# An antibody Fv against a Planctomycetaceae thioredoxin

The target is a thioredoxin, a small redox protein, from Planctomycetaceae.

Target sequence: MSTSTQSAVLTLEDATFDVQVRQSKQPVLVDVWATWCPPCRILGPTIDALAEDFAGRAVIGKLDADQAPQTVSALGVSALPTVLIFQDGEVVKRLVGVHSKEAYTAVLDQLLD

Its site includes the stretch from Trp33 to Arg41, a loop running from Val77 to Leu80, and a patch around Asp66. The binder is an antibody Fv, numbered sequentially along each chain.

Starting design: VH: QVQLKQSDAELVKPGASVKISCKASGYTSPISYVHWVKQKPEQGLDWIGYIYPETGETKYNEKFKDKVTLTADKSSSTASMHLNSLTSEDSAVYFCKRHEGRLLYWGQGTTLTVSS VL: DILMTQSHKFMSTSVGDRVSITCKASQDVRNYLAWYQQKPGRSPKVLIYSATKRHTGVPDRFTGSGSGTDFTLTISNVQSEDLTDYFCQQDWLPPETFGVGTKLELK

In silico complex, binder last:
């Protein structure tokens, strides 16, 4: 069945995290956020742009800390926002706080070489 | 029960400095951002800024960045707002506010009176 | 800065009525909109968060609706204790900003 989505950003949940992130054959960037986190909203446009730029080459997802507490705890995330970048099921980069689009792009580009 | 307890009302002279505290209790979720708000009678509410106690990150409304310094002490669950060089324009009720999960809670307010 | 406009500073009503208070944001704030009630000398009480969700213990006669730029707080079956001040707030982007308020008065 074909599905049409309005956003290239994947919504991640406790139940599907392992399949969508740890078993992914592509690099995965995970934005761990919450509605009460003001800098997370500033980061939002950057995450959207990355999802467009890397469509088909990397998975860009968001993990709501209030909706996915088991996964957030398992990832050891204690401050928001935190961006985690996975390759082959393992975290290869952890970026706490807001970083530039160029910073995230550089990590993803390196992993795609 | 979630509670934000603010320090007592202050009466101070112009030119002085003051520290207003906000102590959290009853929270079970991860530490969230502590925001500060100023309310003058008949003038509405102004957002002052926030501090994220986990990292010490702050953000200030430009209107207040030279007036206010925000600090936090995770071990005592207390956030503080330092106001410097007080004038009569600083007389107001000051509130802290903070989330528990998705629910937002406000402190009871601290009245600051700057009087010559 | 995102301007929050409440078009009516005062609204008259009677106990038992249905009243709607509006709030308009100068730009899209998604659902990052809260509604408050404030009685004289008290701290603001959060009625609605995320534009539509009632805070703990808020009676279901209070309903929030809208998204983006246009938001409404509806009070059905107005009670005498509801005759006080109401204001909206966006927390989408700093600085957070508040409407100037609407005072609900007895007709």
């Amino acid at each position: 069945m074909s599905t049409s989505t309005q956003s290239a950003v994947l919504t991640l949940e406790d139940a599907t995290f392992d399949v969508q992130v740890r078993q992914s054959k592509q690099p995965v960037l995970v934005d761990v956020w919450a509605t009460w986190c003001p800098p997370c909203r500033i980061l939002g446009p950057t995450i959207d742009a990355l999802a467009e730029d890397f469509a088909g080459r990397a998975v860009i997802g968001k993990l709501d800390a209030d909706q996915a507490p088991q996964t957030v705890s398992a990832l050891g995330v204690s401050a928001l926002p935190t961006v985690l970048i996975f390759q082959d099921g393992e975290v290869v980069k952890r970026l706490v706080g807001v970083h530039s689009k160029e910073a995230y792009t550089a990590v993803l580009d390196q992993l795609l070489d | 029960q979630v509670q934000l307890k603010q320090s007592d009302a202050e009466l101070v002279k112009p030119g002085a400095s003051v520290k207003i505290s906000c102590k959290a209790s009853g929270y079970t979720s991860p530490i969230s951002y502590v925001h500060w708000v100023k309310q003058k009678p008949e003038q509405g509410l102004d957002w002052i800024g926030y501090i994220y106690p986990e990292t010490g990150e702050t953000k200030y409304n430009e209107k207040f960045k030279d007036k206010v310094t925000l600090t936090a002490d995770k071990s005592s669950s207390t956030a503080s707002m330092h106001l410097n060089s007080l004038t009569s324009e600083d007389s107001a009720v000051y509130f802290c506010k903070r989330h528990e999960g998705r629910l937002l809670y406000w402190g009871q307010g601290t009245t600051l009176t700057v009087s010559s | 800065d995102i301007l929050m406009t409440q078009s009516h500073k005062f609204m008259s009503t009677s106990v038992g009525d249905r009243v709607s208070i509006t709030c308009k944001a100068s730009q899209d704030v998604r659902n990052y909109l809260a509604w408050y009630q404030q009685k004289p000398g008290r701290s603001p009480k959060v009625l609605i968060y995320s534009a539509t969700k009632r805070h703990t213990g808020v009676p279901d006669r209070f309903t929030g609706s809208g998204s983006g730029t246009d938001f409404t707080l509806t009070i059905s079956n107005v009670q005498s204790e509801d005759l006080t001040d109401y204001f909206c707030q966006q927390d989408w982007l700093p600085p957070e900003t508040f409407g100037v308020g609407t005072k609900l008065e007895l007709k």

Every structure and every effect on binding here is computed, and none is measured. Each mutant is built from and compared with the current lead, initially the starting design.

## Around the target's Leu80 and Arg41

How do heavy-chain Y52H and light-chain D91L together alter the interaction?

Prediction: It is greatly diminished. In CDR-H2, Tyr52 packs against target Ala79 and hydrogen-bonds to Leu80's backbone, while the backbone of Asp91 in CDR-L3 bonds to target Arg41. The mutant cannot be placed reliably, and either edit could be responsible.

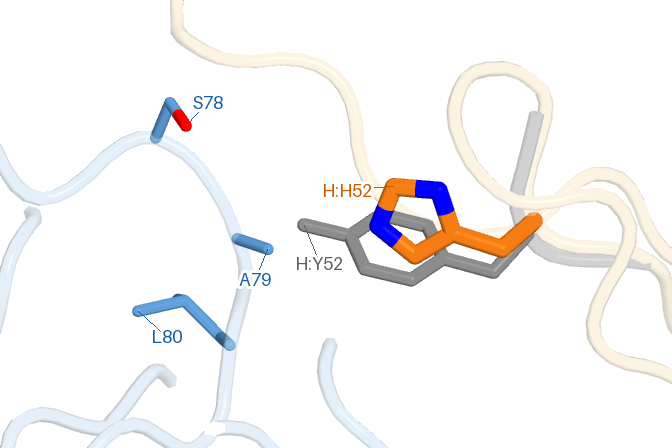
Heavy-chain Y52H overlaid on the earlier pose near Ser78, Ala79 and Leu80, with the old side chain gray, the new one orange and target residues blue. These views use one predicted model apiece and draw its polar contacts as dashes; the text counts only contacts that most of the models share.

Should I expect light-chain W92D to leave binding intact, or change it?

Prediction: Change it, much for the worse. Trp92 lies against target Arg41 and bonds to it through the backbone. Aspartate offers a complementary charge but yields no dependable pose, suggesting that the broad ring matters more.

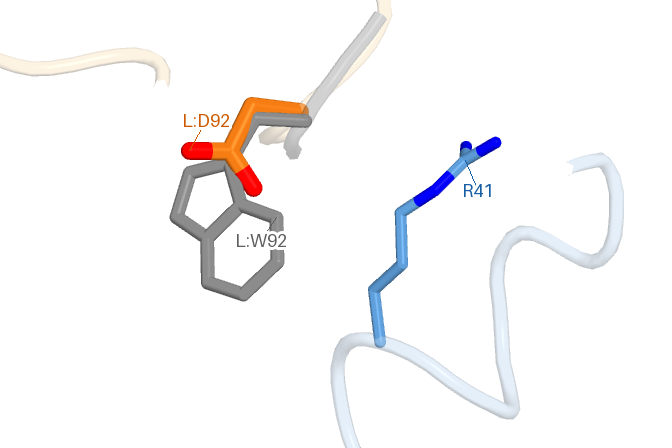
Light-chain W92D beside target Arg41.

## Around the target's Trp36

Suppose heavy-chain Y33W and H35L were present. Would this be a poorer binder?

Prediction: Yes, far poorer. Tyr33 in CDR-H1 touches target Trp36, Cys37, Pro38 and Pro39 and bonds to Leu80's backbone; His35 only grazes Pro38. The mutant's placement is uncertain. Tryptophan may crowd this spot, though the edits cannot be separated.

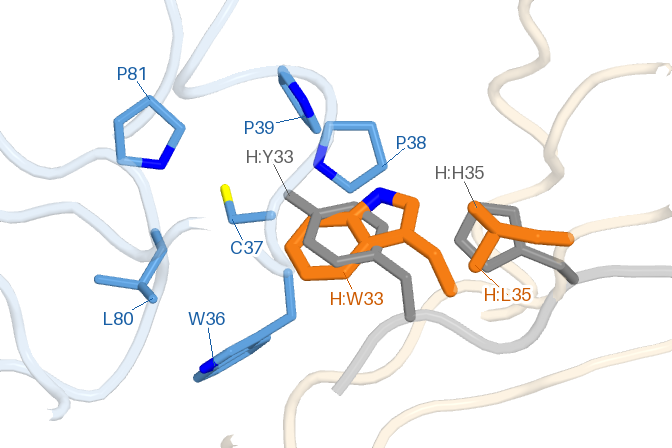
Heavy-chain Y33W and H35L near target Trp36 to Pro39 and Leu80.

Could you estimate whether heavy-chain Y33L strengthens, weakens or preserves binding?

Prediction: Weakens, by this estimate. Of tyrosine's target contacts, leucine keeps only Trp36. A branched hydrophobic side chain apparently cannot replace a flat ring against the prolines.

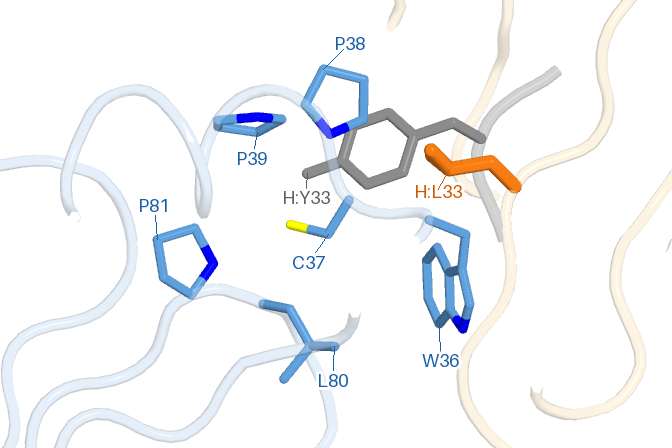
Heavy-chain Y33L near target Trp36 to Pro39 and Leu80.

How does binding shift, if at all, with heavy-chain G101Y?

Prediction: It shifts downward. The backbone of Gly101 in CDR-H3 hydrogen-bonds to target Trp36. Tyrosine reaches target Asp66 and Pro69 but loses that bond, seemingly a poor trade.

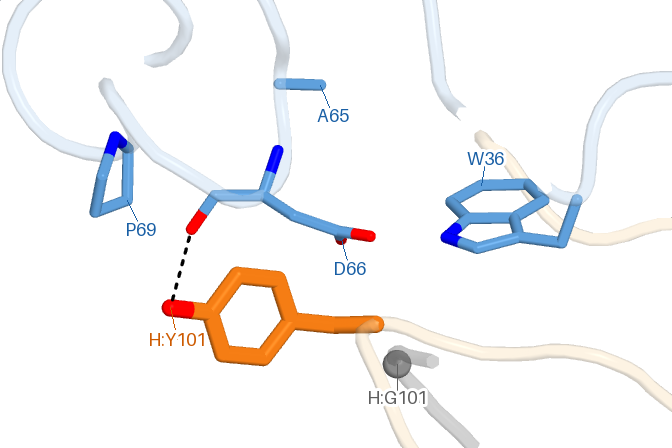
Heavy-chain G101Y near target Trp36, Asp66 and Pro69.

## The flanks at the target's Ser78 and Thr35

How does heavy-chain E54D alter the interaction?

Prediction: It is sharply diminished. Glu54 in CDR-H2 rests against target Ser78 and Ala79. Aspartate keeps the charge but gives no credible pose, perhaps because it is one carbon shorter.

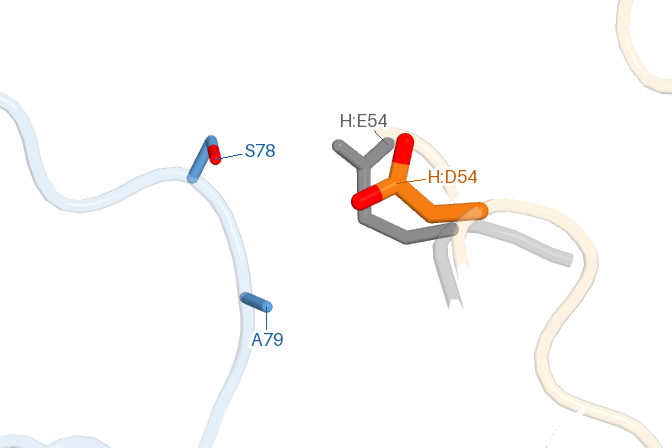
Heavy-chain E54D overlaid on the earlier pose beside target Ser78 and Ala79.

Should I expect light-chain Y32K to change binding?

Prediction: Yes, for the worse. Tyr32 in CDR-L1 packs against target Thr35 and Arg41. Lysine gives up that packing for a hydrogen bond to Thr35's backbone, and its positive charge may sit poorly near Arg41.

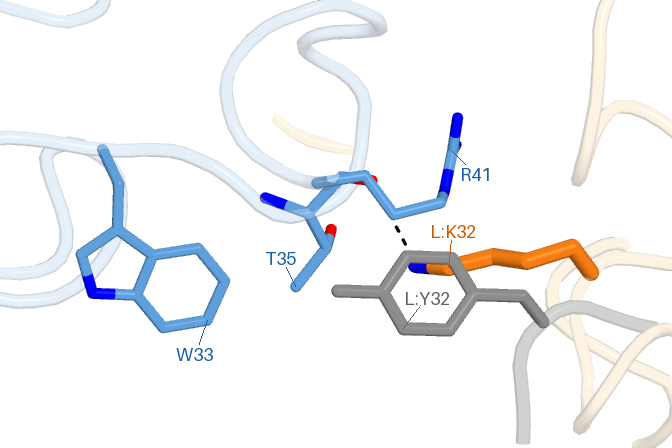
Light-chain Y32K near target Trp33, Thr35 and Arg41.

Suppose heavy-chain Y52W were present. Would binding suffer?

Prediction: Yes, severely. The mutant finds no trustworthy pose. Tryptophan's larger ring probably cannot reproduce tyrosine's fit against target Ala79 and its bond to Leu80.

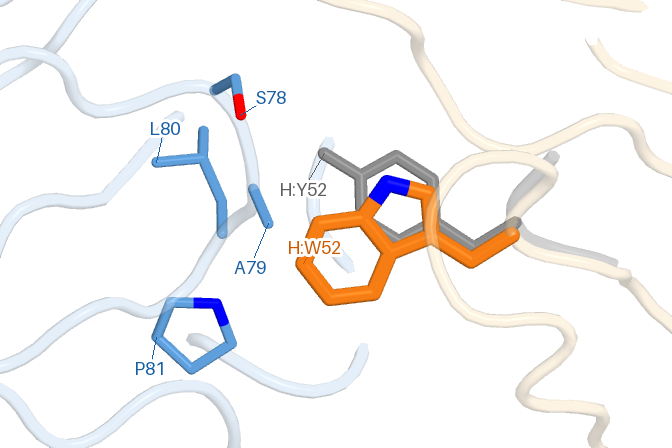
Heavy-chain Y52W beside target Ser78 to Pro81.

What is your best estimate of binding with light-chain Y32I?

Prediction: It weakens greatly, and the pose becomes uncertain. Like lysine, isoleucine lacks the flat face that tyrosine lays against target Thr35 and Arg41, so hydrophobicity alone seems insufficient.

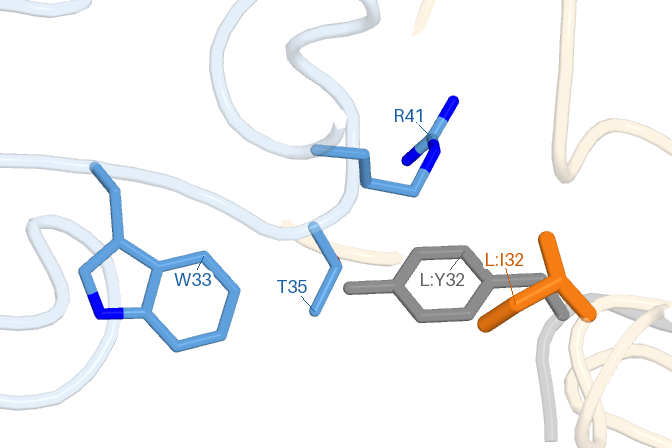
Light-chain Y32I near target Trp33, Thr35 and Arg41.

## The target's prolines and the Ala79 loop

Can you tell me how binding shifts with heavy-chain Y33N and light-chain L93I?

Prediction: It shifts far downward, with no reliable pose. Leu93 has no steady target contact, so replacing Tyr33's well-packed ring with a small polar group is the likelier cause, though it is not tested alone.

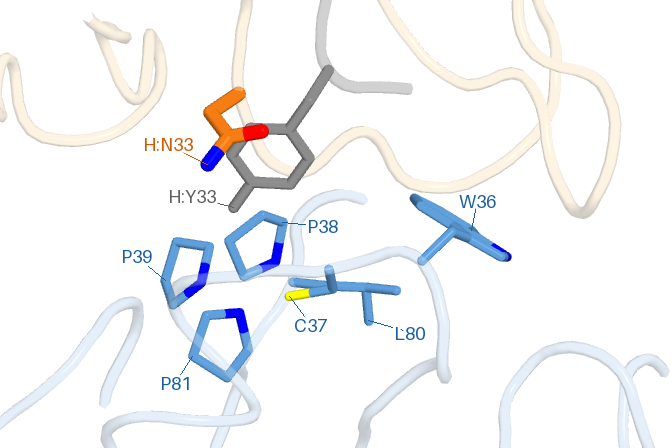
Heavy-chain Y33N near target Trp36 to Pro39 and Leu80.

How do heavy-chain Y50G and Y52F alter the interaction?

Prediction: It is greatly diminished, and the complex is uncertain. Glycine removes the CDR-H2 ring that covers target Pro38 and Pro39, while phenylalanine lacks the hydroxyl available for bonding to Leu80. Either loss could matter.

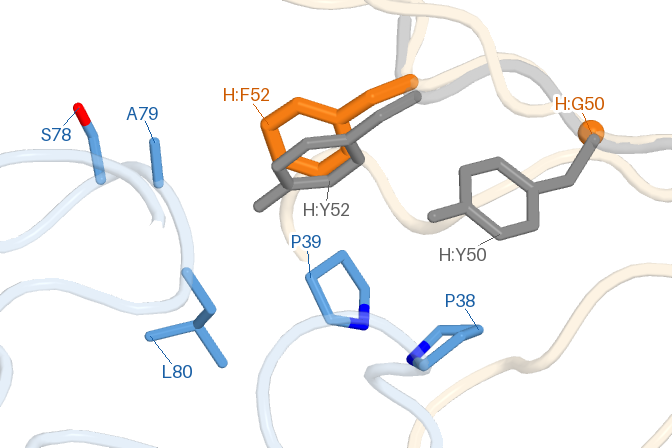
Heavy-chain Y50G and Y52F overlaid on the earlier pose near target Pro38, Pro39 and Ser78 to Leu80.

Should I expect heavy-chain Y52Q to leave binding intact, or change it?

Prediction: Change it, for the better. Glutamine keeps both the packing on target Ala79 and the bond to Leu80's backbone. Heavy-chain Ile31 gains contact with target Trp36, Val77 and Ser78, while heavy-chain Ser32 leaves Trp36. A slim, flexible amide may let these loops settle together. This mutant becomes the current lead.

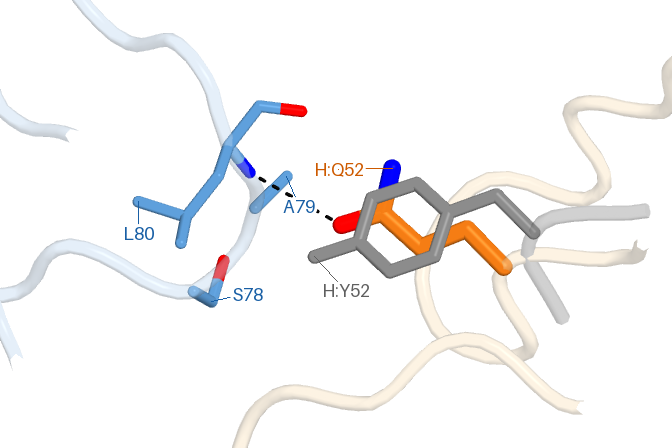
Heavy-chain Y52Q beside target Ser78, Ala79 and Leu80.

## Between the target's Trp36 and Asp66

Suppose heavy-chain Y33R were present. Would this be a poorer binder?

Prediction: Yes, much poorer. Arginine still touches target Trp36 and forms a salt bridge with Asp66, but the pose shifts and its contacts with Cys37, both prolines and Leu80 disappear. The charge pair apparently cannot repay that loss.

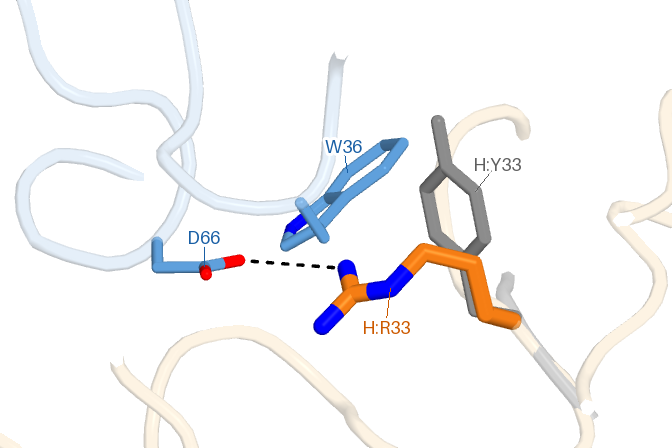
Heavy-chain Y33R near target Trp36 and Asp66, with the old binder overlaid on the new pose.

Would you estimate that heavy-chain G101R with light-chain P94V strengthens, weakens or preserves binding?

Prediction: Strengthens, by this estimate. Unlike tyrosine at this position, Arg101 keeps the backbone bond to target Trp36. It also packs against Asp66 and bonds to that residue's backbone. Val94 in CDR-L3, like the proline before it, just brushes target Pro38. The contacts point to arginine, but neither edit is isolated. Both enter the current lead.

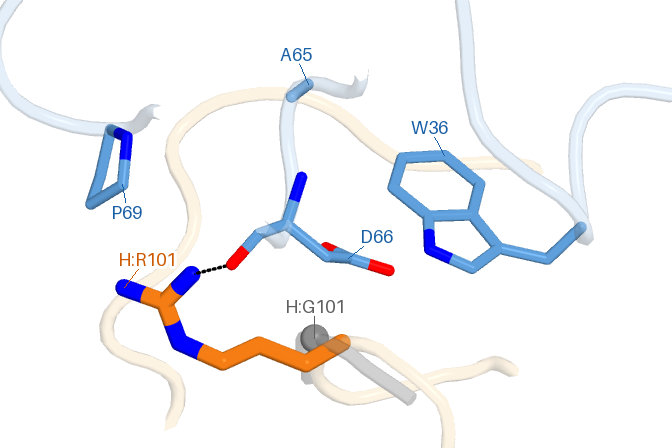
Heavy-chain G101R near target Trp36, Asp66 and Pro69.

## The heavy-chain loops along the target's Val77 to Leu80

How does binding shift, if at all, with heavy-chain I31P?

Prediction: It shifts downward. Ile31 in CDR-H1 now spans target Trp36 and Val77 through Leu80, whereas proline only skims Trp36 and Ser78. Heavy-chain Gln52 also loses its hold on Ala79 and Leu80, suggesting that the two positions support each other.

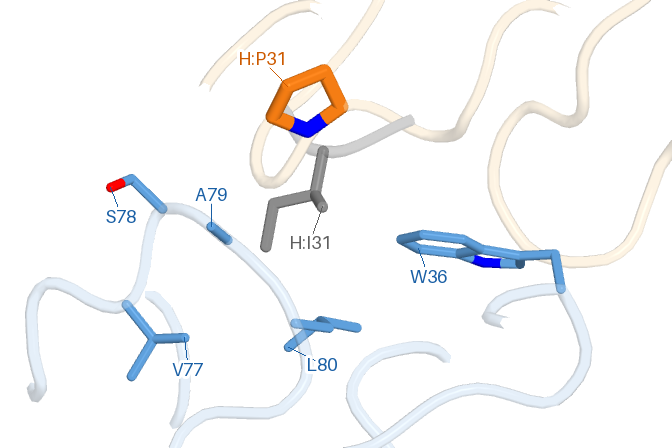
Heavy-chain I31P near target Trp36 and Val77 to Leu80.

How do heavy-chain I31H and Y50W alter the interaction?

Prediction: It is strongly diminished, leaving no dependable pose. Histidine brings polarity to isoleucine's largely hydrophobic patch, and tryptophan adds bulk where Tyr50 meets target Pro38. Their separate effects are unknown.

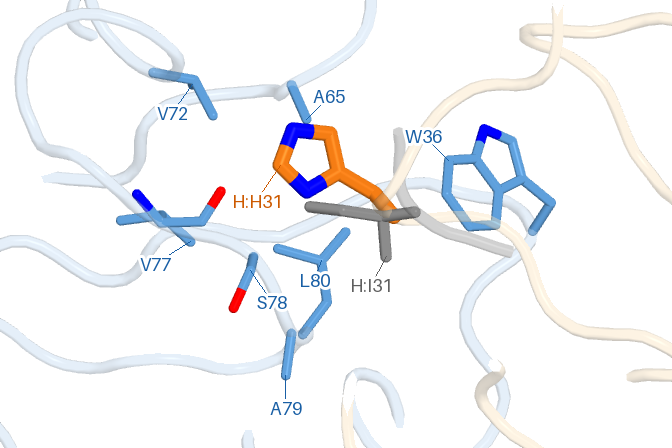
Heavy-chain I31H near target Trp36, Val72 and Val77 to Leu80.

Should I expect heavy-chain E54T to change binding?

Prediction: Yes, much for the worse. Threonine still touches target Ser78, but heavy-chain Gln52 loses Ala79 and Leu80, and heavy-chain Arg101 stops packing against Asp66. As with aspartate, shorter reach may be the trouble, though the local contact does not explain so large a drop.

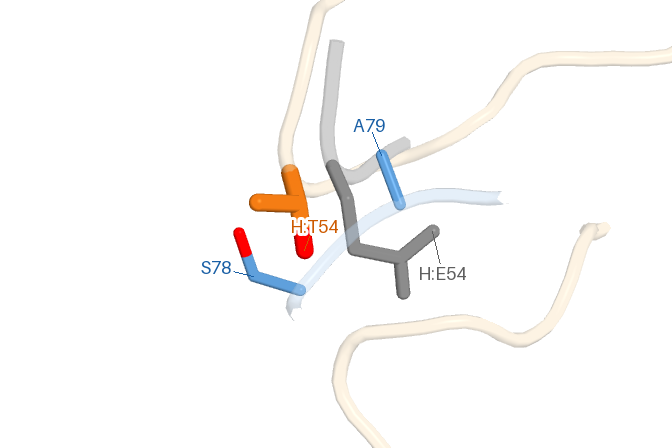
Heavy-chain E54T beside target Ser78 and Ala79.

Suppose heavy-chain Y33F were present. Would this be a poorer binder?

Prediction: No, a better one. Phenylalanine keeps the contacts from target Trp36 through Pro39 and packs against Leu80 instead of hydrogen-bonding to it. Heavy-chain Glu54 gains a bond to target Ser78 and contact with Ala79. The ring seems to be what counts, with the hydroxyl dispensable in this lead. The edit is kept.

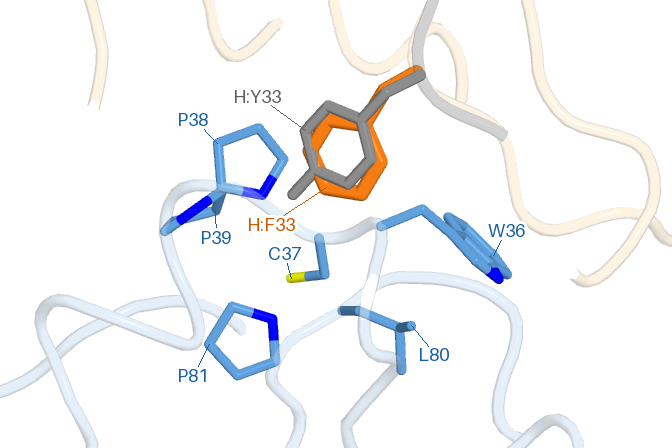
Heavy-chain Y33F near target Trp36 to Pro39 and Leu80.

## What this target wants

The best design carries heavy-chain Y33F, Y52Q and G101R with light-chain P94V. It is predicted to bind far better than the starting design, with a confidently modelled interface.

Final design: VH: QVQLKQSDAELVKPGASVKISCKASGYTSPISFVHWVKQKPEQGLDWIGYIQPETGETKYNEKFKDKVTLTADKSSSTASMHLNSLTSEDSAVYFCKRHERRLLYWGQGTTLTVSS VL: DILMTQSHKFMSTSVGDRVSITCKASQDVRNYLAWYQQKPGRSPKVLIYSATKRHTGVPDRFTGSGSGTDFTLTISNVQSEDLTDYFCQQDWLVPETFGVGTKLELK

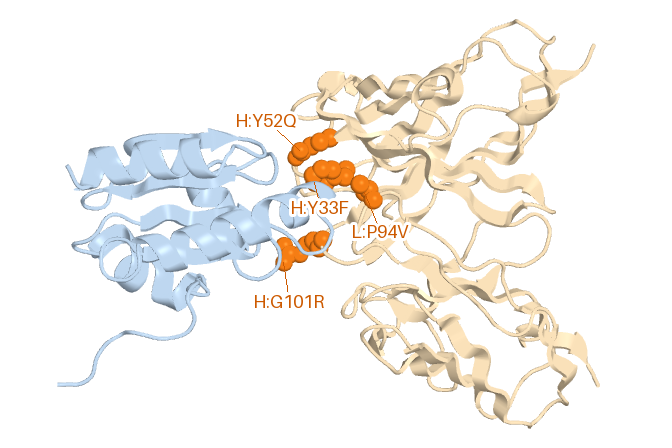
The final complex, with the target pale blue, the binder pale orange and side chains that differ from the start as orange spheres.

On the heavy chain, the predictions favor a six-membered aromatic ring at 33, best as phenylalanine, against target Trp36 through Pro39. Along the target's Val77 to Leu80 loop, they favor hydrophobic Ile31, a slim hydrogen-bonding Gln52 and the full length of Glu54. Tyr50 stays against target Pro38, although it is never edited alone. Arg101, favored together with light-chain Val94, links target Trp36 and Asp66.

On the light chain, the predictions favor the aromatic faces of Tyr32 and Trp92 against target Arg41.

They disfavor replacing the rings at heavy-chain 33 or light-chain 32 and 92 with aliphatic or charged groups. On the heavy chain, they also disfavor proline at 31, tryptophan at 52, a shorter side chain at 54, and tyrosine at 101, which costs the backbone bond to target Trp36.